The target was a bacterial DUF2007 domain-containing protein: MDEKLVTISTHGTIMDAEIEKSLLESEGIEGFIRNLFANALYPGLLGEVELQVREEDVEKALVALGR

The starting binder was an antibody Fv, numbered sequentially along each chain: VH: EVQLQESGPSLVKPSQTLSLTCSVTGVSISSFDWNWIRKFPGNKFEYMGYINSYGLLSYNPSLKSRISFTRDTSKNQFYLKLNSVTTEDTATYYCAISDGAIWGAGTTVTVSS VL: DVVMTQSPVSLPVSLGDQASISCRSSQSLLAKYVGTHLHWFLQKPGQSPKLLIYKVSNRFSGVPDRFSGSGSGTDFTFKISRVEAEDLGVYFCFQAQESPYTFGGGTKLEIK

This is the structural model for those sequences.
């Protein structure tokens, strides 16, 4: 199925993104981690790990993250 | 080193289905987003869509009725099918990781009788 | 669809010149929560595209510092401070901000 995913935050590491994803999932919101530029090969590139949610979840996710 | 290689037929007849394979080495395809992009004669690129690391799909709406992506994580390959091709589908087809960090070499497909 | 318009279409230069390429989008690419997904690629004859600049202004790994990018909203610029022979080819901007993602029409950098 075609999914509209929206990036709501960026991280320097997959681990930091996983922390936020876990918070969203504790609030019943599914998160998707995106490796923008193959960060496993080029660690430390700024803003290359993204956390996405479905378009309909954007506002709920921002509230859950305190934003 | 990450490498991507497209493979498939170089000639397809109109109305047939174009099937292409992207073979990946150096990373697991389950860890990244994977794209299909084509370049028409005359230097015009068209982004066709992606399959993300979770298996979720996004297709260019202009192709949505004819296109499908799948992947086989055990073979480390992902696939393009484009149904009902016409001569306007003649292009060089590329696979790419993420937002184009690395591209395959490209494979030229001609649609002709 | 977001239309990406590049100028010039052809850019003849002498080696050592500065080169400047413009890319304009038909709608704003400002991103509320993250940086703008506007990228620059080079395709040399017989090769696949290579990423040079990502998210407007960031050089990709291994890209020389003579390459730079700038811009915001609808107007983006790519610059080479001193053109070298290996820089010749066709440059494309690419937006991965709004679906469907779209490319500019290309700018051919060539020796005059």
């Amino acid at each position: 199925m075609d999914e509209k995913l929206v990036t709501i935050s960026t991280h320097g590491t997959i681990m930091d993104a996983e922390i936020e994803k876990s918070l969203l999932e504790s609030e019943g919101i599914e998160g998707f981690i995106r490796n923008l530029f193959a960060n496993a090969l080029y660690p430390g590139l700024l803003g290359e790990v993204e956390l996405q949610v479905r378009e309909e979840d954007v506002e709920k996710a921002l509230v859950a993250l305190g934003r | 080193e990450v490498q991507l290689q497209e493979s498939g037929p170089s000639l397809v007849k109109p109305s047939q289905t174009l099937s292409l394979t992207c073979s990946v080495t150096g990373v697991s395809i389950s860890s990244f987003d994977w794209n299909w992009i084509r370049k028409f004669p005359g230097n015009k690129f068209e982004y066709m869509g992606y399959i993300n690391s979770y298996g979720l799909l996004s297709y260019n709406p202009s192709l949505k009725s004819r296109i499908s992506f799948t992947r086989d994580t055990s073979k480390n390959q992902f696939y393009l099918k484009l149904n009902s091709v016409t001569t306007e589908d003649t292009a060089t087809y590329y696979c790419a990781i993420s937002d184009g960090a690395i591209w395959g070499a490209g494979t030229t497909v001609t649609v002709s009788s | 669809d977001v239309v990406m318009t590049q100028s010039p279409v052809s850019l003849p230069v002498s080696l050592g010149d500065q080169a400047s390429i413009s890319c304009r989008s038909s709608q704003s690419l400002l991103a509320k929560y993250v940086g703008t997904h506007l990228h620059w690629f080079l395709q040399k004859p017989g090769q696949s595209p290579k990423l040079l600049i990502y998210k407007v202004s960031n050089r990709f790994s291994g890209v020389p510092d003579r390459f730079s990018g700038s811009g915001s909203g609808t107007d983006f610029t790519f610059k080479i401070s001193r053109v070298e022979a290996e820089d010749l080819g066709v440059y494309f901007c690419f937006q991965a901000q709004e679906s469907p993602y779209t490319f500019g029409g290309g700018t051919k950098l060539e020796i005059k």

The site ran from the target's acidic N-terminus, across a strand carrying F32, I33 and R34, to a hydrophobic loop with L36, F37, L41 and Y42, with E48 and E50 nearby. Every structure and binding outcome we will discuss was computed rather than measured.

Let's begin in CDR-H2 with heavy-chain L57I. Predicted engagement of the target persisted essentially unchanged. Leucine had made a backbone hydrogen bond with target E3, whereas isoleucine only grazed M1 through E3. The contacts did not explain why that cost so little, and the parent sequence stayed.

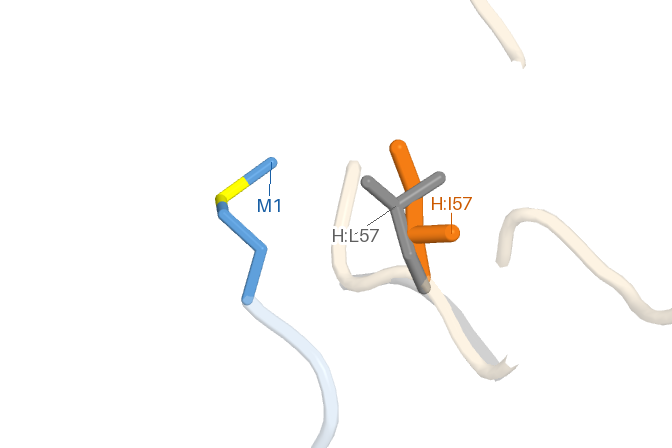
Heavy-chain L57I near target M1, with the old side chain gray, the new one orange and the target blue. Each close-up shows one of several predicted models, with close polar atoms joined by dashes; the text follows the consensus of the predictions, so the two can differ.

When heavy-chain Y54F and light-chain K55H were introduced, the modelled complex was weaker. Phenylalanine still lay against target F32 and I33 but lacked the hydroxyl to bond with I33's backbone. Histidine gave up lysine's salt bridge to target E50. Either polar loss could have been responsible.

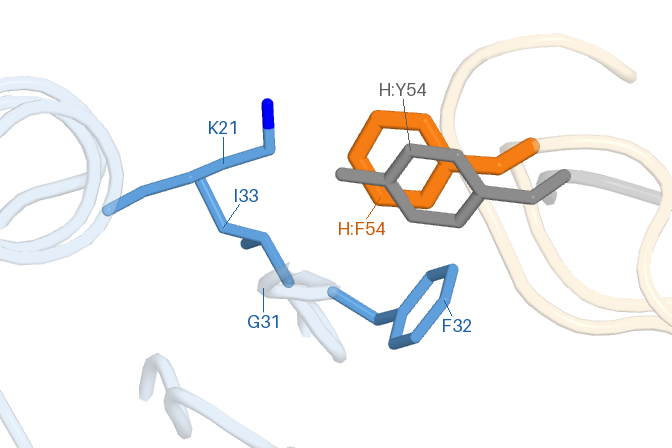
Heavy-chain Y54F with target K21, G31, F32 and I33.

As for heavy-chain L57Y, this mutant was predicted to bind more tightly. Tyrosine kept the backbone bond to target E3, added another to M1 and rested against that methionine. The larger ring probably helped hold the target's N-terminus alongside CDR-H2. This became the parent sequence.

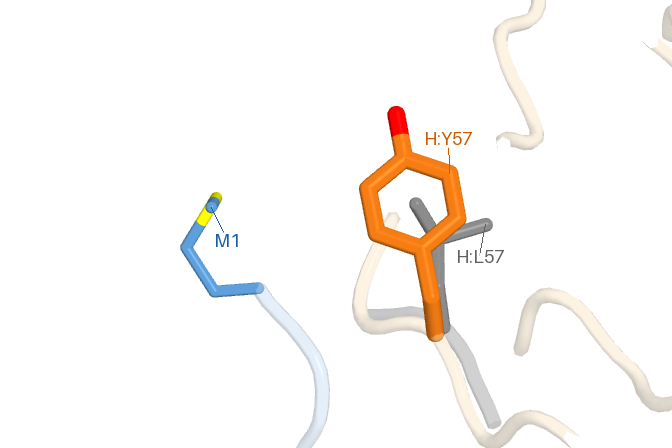
Heavy-chain L57Y beside target M1.

With heavy-chain Y50I and light-chain Y54E, predicted engagement waned. Heavy-chain position 50 went from brushing target R34 to making no steady contact. The light-chain tyrosine, a framework residue, had covered target F37 and L45 and bonded to L46's backbone, while glutamate retained only L45. A charge may have suited this greasy patch poorly, though neither edit was tested alone.

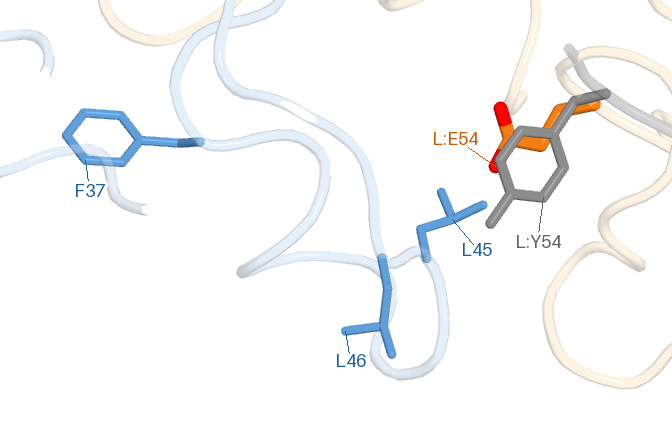
Light-chain Y54E with target F37, L45 and L46.

Introducing heavy-chain S58Y made the computed complex weaker. Serine had scarcely reached target D2 and E3. Tyrosine did pack against E3, but neighbouring heavy-chain Y57 lost its backbone bond to target M1, so the ring may have disturbed more than it added.

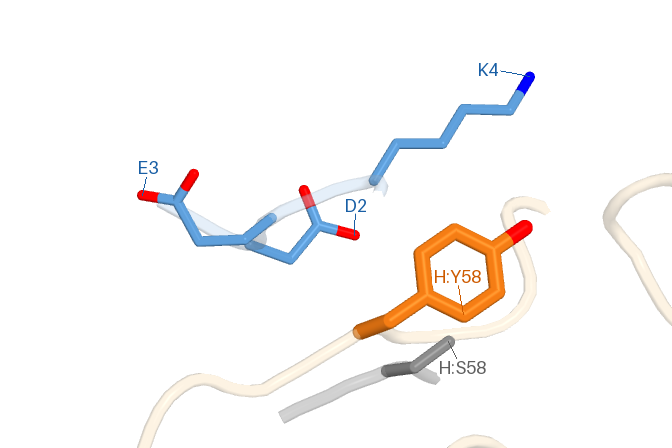
Heavy-chain S58Y near target D2, E3 and K4.

The mutant with heavy-chain Y54W and light-chain S61L was expected to bind far more loosely. Tryptophan left target F32 and I33 altogether, barely reaching E18, and the salt bridge from heavy-chain D33 to target R34 vanished. Leucine touched target Y42, as serine had. I suspect the oversized ring, although the pairing prevented proof.

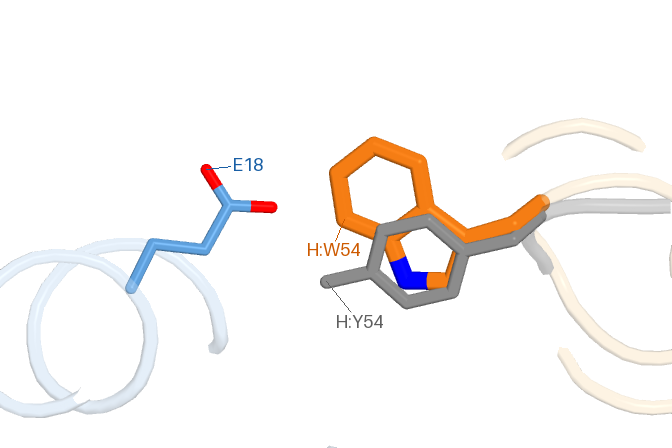
Heavy-chain Y54W near target E18, with the old binder laid onto the new pose.

Predicted engagement by the heavy-chain A101P mutant fell sharply. This CDR-H3 alanine had only skimmed target F37 and L41, and proline actually packed on F37. Elsewhere, light-chain Y101 lost its hydrogen bond to target R34. The local contacts did not explain so large a drop, but proline may have constrained the loop unfavorably.

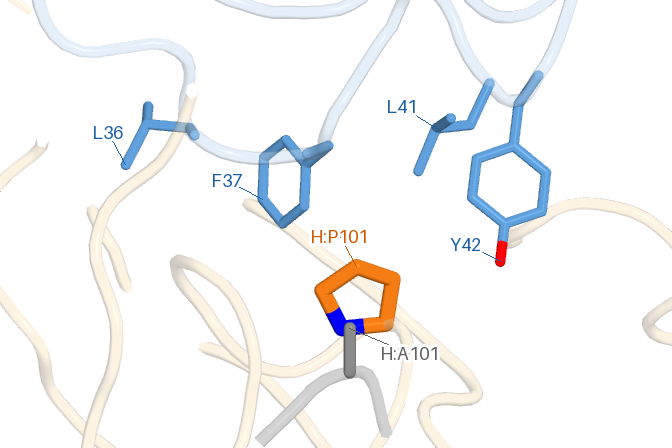
Heavy-chain A101P with target L36, F37, L41 and Y42.

When heavy-chain D33E/Y59R was introduced, the modelled complex was tighter. In CDR-H1, the longer glutamate preserved both the salt bridge to target R34 and the contact with L36. Arginine kept tyrosine's contacts with target D2 and added a salt bridge, while heavy-chain K64 lost its own to that residue. Charge matching plausibly helped, and both edits entered the parent sequence.

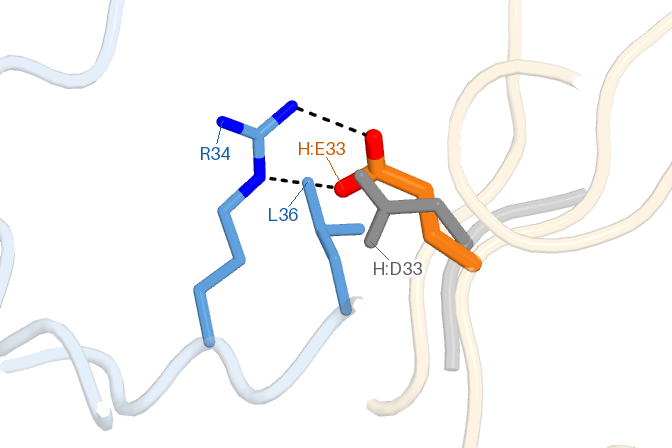
Heavy-chain D33E with target R34 and L36.

Turning to heavy-chain Y54N, we got a prediction of much looser binding. Asparagine still touched target F32 but lost both the packing and the hydrogen bond at I33. This edit stood alone, and suggested that a short polar group could not replace a ring with a hydroxyl at its tip.

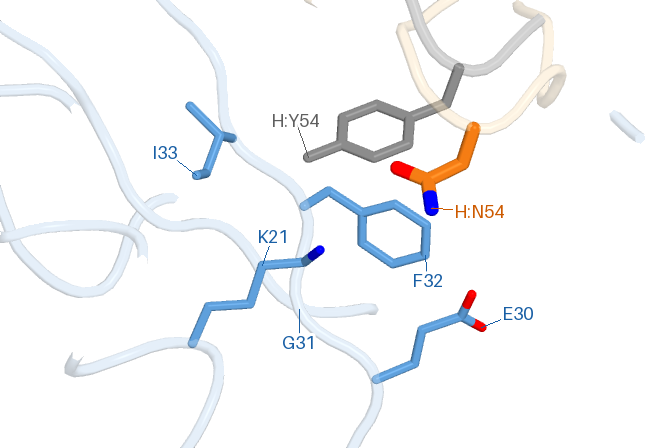
Heavy-chain Y54N with target K21, G31, F32 and I33.

Computed engagement by the heavy-chain I97L/S98Q mutant declined. In CDR-H3, leucine barely met target L41, which isoleucine had packed against, while glutamine reproduced serine's packing and backbone hydrogen bond at target L36. The poorer fit at L41 was the visible difference, though not an isolated cause.

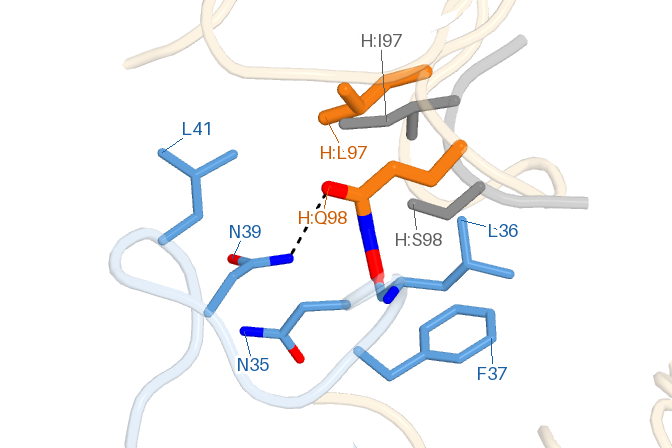
Heavy-chain I97L/S98Q with target N35, L36, F37 and L41.

With heavy-chain S58K and light-chain H37R in place, the predicted complex was tighter. Lysine packed against target E3, and heavy-chain Y50 gained a hydrogen bond there. In CDR-L1, arginine traded histidine's bond to target E50 for packing on L36 and F37, despite approaching the positive R34. The extra packing may have outweighed that repulsion. Both edits were carried forward, with the credit unassigned.

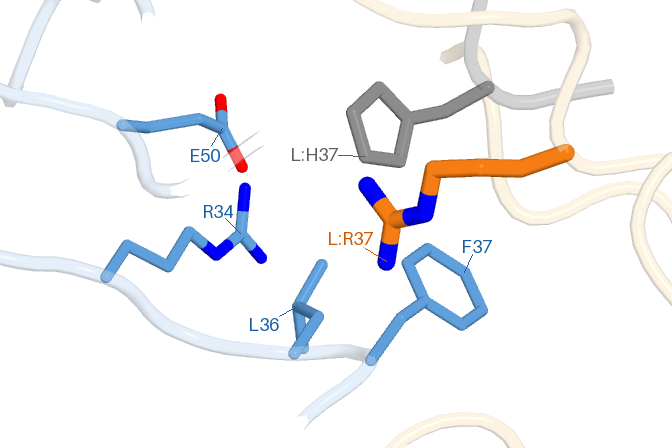
Light-chain H37R with target R34, L36, F37 and E50.

For heavy-chain L56K with light-chain F60Y, the model predicted looser binding. Lysine kept leucine's contact with target E3, but lost F32 and came close to the like-charged target R54. Tyrosine stayed on target Y42 and added a hydrogen bond to L41's backbone. The misplaced charge seemed the likelier culprit, even with an acid nearby.

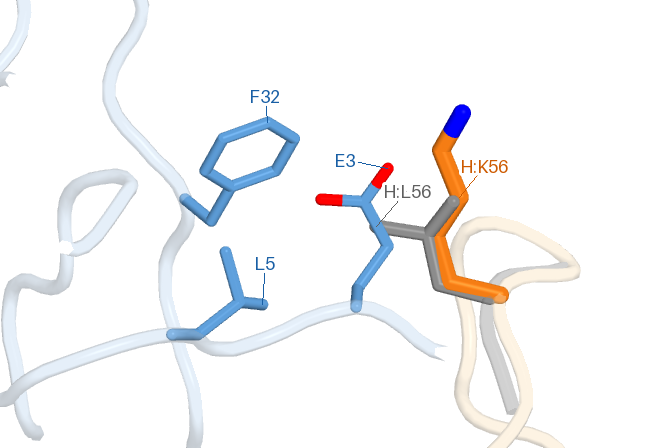
Heavy-chain L56K with target E3, L5 and F32.

Predicted engagement by the light-chain G35R/Y54M mutant held about steady. Arginine retained glycine's backbone bond to target E48 and added packing and a salt bridge. Methionine covered target F37, Y42 and L45 just as tyrosine had, suggesting that a nonaromatic hydrophobe could serve there. The new salt bridge brought no net gain, and neither edit was kept.

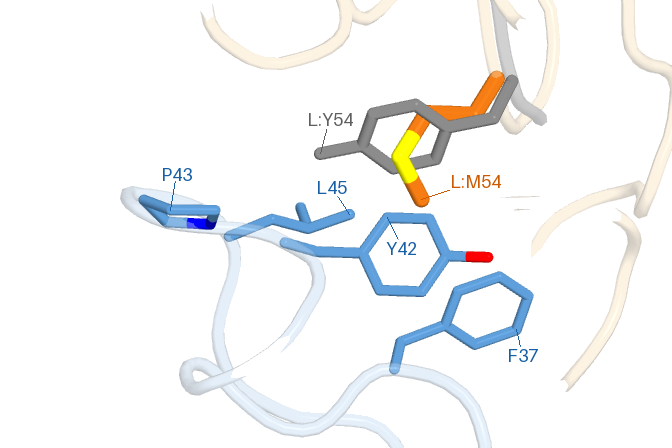
Light-chain Y54M with target F37, Y42, P43 and L45.

When heavy-chain Y57N and light-chain Y33R were introduced, the computed complex was much weaker. Asparagine lost tyrosine's packing on target M1 and D2 and its hydrogen bonds to M1 and E3. The light-chain tyrosine had lain along target T7, I8 and S9, bonding to I8's backbone, whereas arginine only touched I8. Two separate patches had thinned at once.

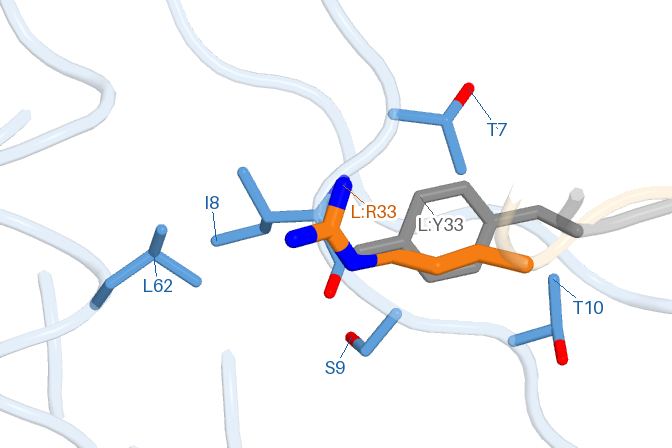
Light-chain Y33R with target T7, I8, S9, T10 and L62.

Heavy-chain Y57N on its own was also predicted to bind far more loosely. Again asparagine hardly reached target D2 and E3, and heavy-chain Y50 and K58 both let go of E3. So this edit sufficed for a large loss, probably because tyrosine supported the surrounding contacts too.

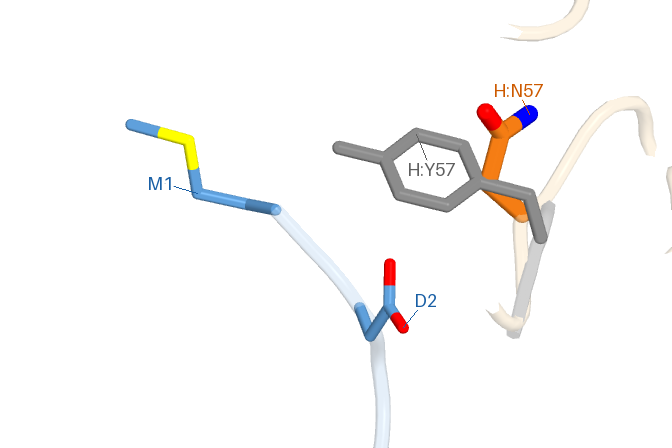
Heavy-chain Y57N near target M1 and D2.

With heavy-chain D99N and light-chain F60G, predicted engagement intensified. Asparagine packed on target F37 as aspartate had, but without the charge. Glycine gave up the CDR-L2 contact with target Y42 and only brushed P43. Meanwhile, light-chain R37 gained salt bridges to target E48 and E50. Shedding charge or bulk may have let the interface settle, and the pair joined the parent sequence.

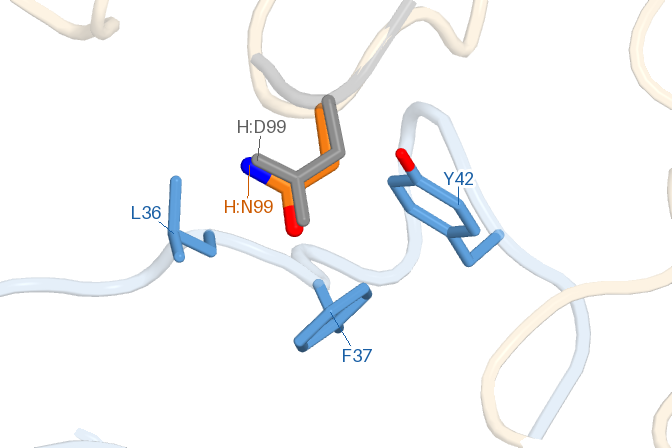
Heavy-chain D99N with target L36, F37 and Y42.

When heavy-chain Y57L restored the original residue, the modelled complex was weaker. Leucine lost the packing on target M1 and D2 and the backbone bond to E3, and heavy-chain Y50 again released E3. Hydrophobicity alone apparently could not match tyrosine here.

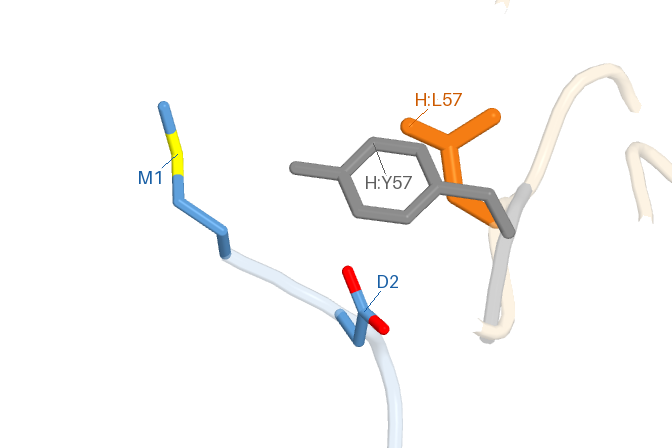
Heavy-chain Y57L near target M1 and D2.

As for heavy-chain S53M with light-chain K55Y, binding was predicted to be far looser. Methionine, like serine, merely grazed target I33. Tyrosine replaced lysine's F37 contact and E48 salt bridge with packing on target L36 and E48, and light-chain R37 also lost its bridge to E48. Leaving that acid without those partners may have caused the drop, though the edits were not separated.

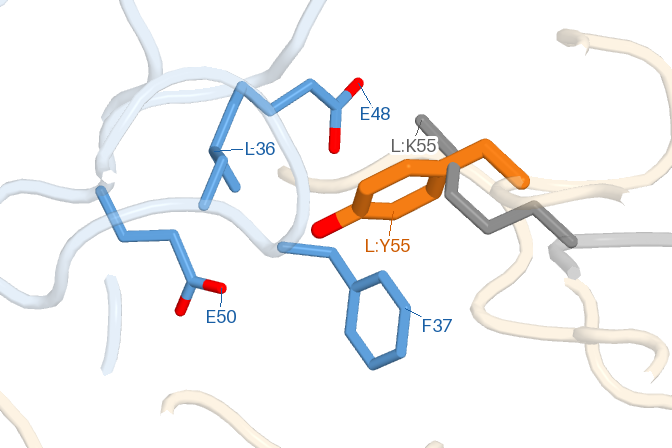
Light-chain K55Y with target L36, F37, E48 and E50.

The best design therefore carried heavy-chain D33E/L57Y/S58K/Y59R/D99N and light-chain H37R/F60G. Its modelled interface was confident, and it was predicted to bind far better than the starting antibody.

Its sequence was: VH: EVQLQESGPSLVKPSQTLSLTCSVTGVSISSFEWNWIRKFPGNKFEYMGYINSYGLYKRNPSLKSRISFTRDTSKNQFYLKLNSVTTEDTATYYCAISNGAIWGAGTTVTVSS VL: DVVMTQSPVSLPVSLGDQASISCRSSQSLLAKYVGTRLHWFLQKPGQSPKLLIYKVSNRGSGVPDRFSGSGSGTDFTFKISRVEAEDLGVYFCFQAQESPYTFGGGTKLEIK

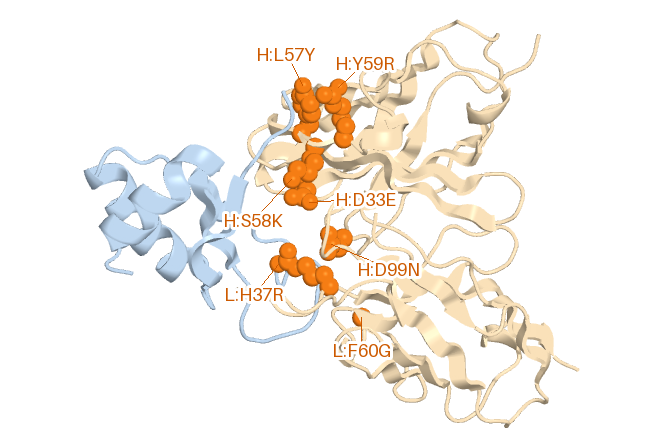
The whole final complex, with the target pale blue, the binder pale orange and the side chains that differ from the start as orange spheres.

So what did this target want? Most clearly, the predictions favored two heavy-chain tyrosines: Y57 along the target's N-terminus, and Y54 against target F32, with its hydroxyl reaching I33's backbone.

They also favored matched charges, although that evidence came from paired edits. Heavy-chain K58 and R59 faced target E3 and D2, heavy-chain E33 met target R34, and light-chain R37 and K55 served the acidic E48 and E50 patch. Around the target's hydrophobic loop, the preferred design had uncharged residues: heavy-chain I97, S98, N99 and A101, a hydrophobic side chain at light-chain 54, and glycine at light-chain 60.

The predictions argued against shrinking either key tyrosine, against tyrosine at heavy-chain 58 and against proline at heavy-chain 101. More tentatively, they disfavored tryptophan at heavy-chain 54, lysine at heavy-chain 56, an acid at light-chain 54 and removing the positive charge at light-chain 55.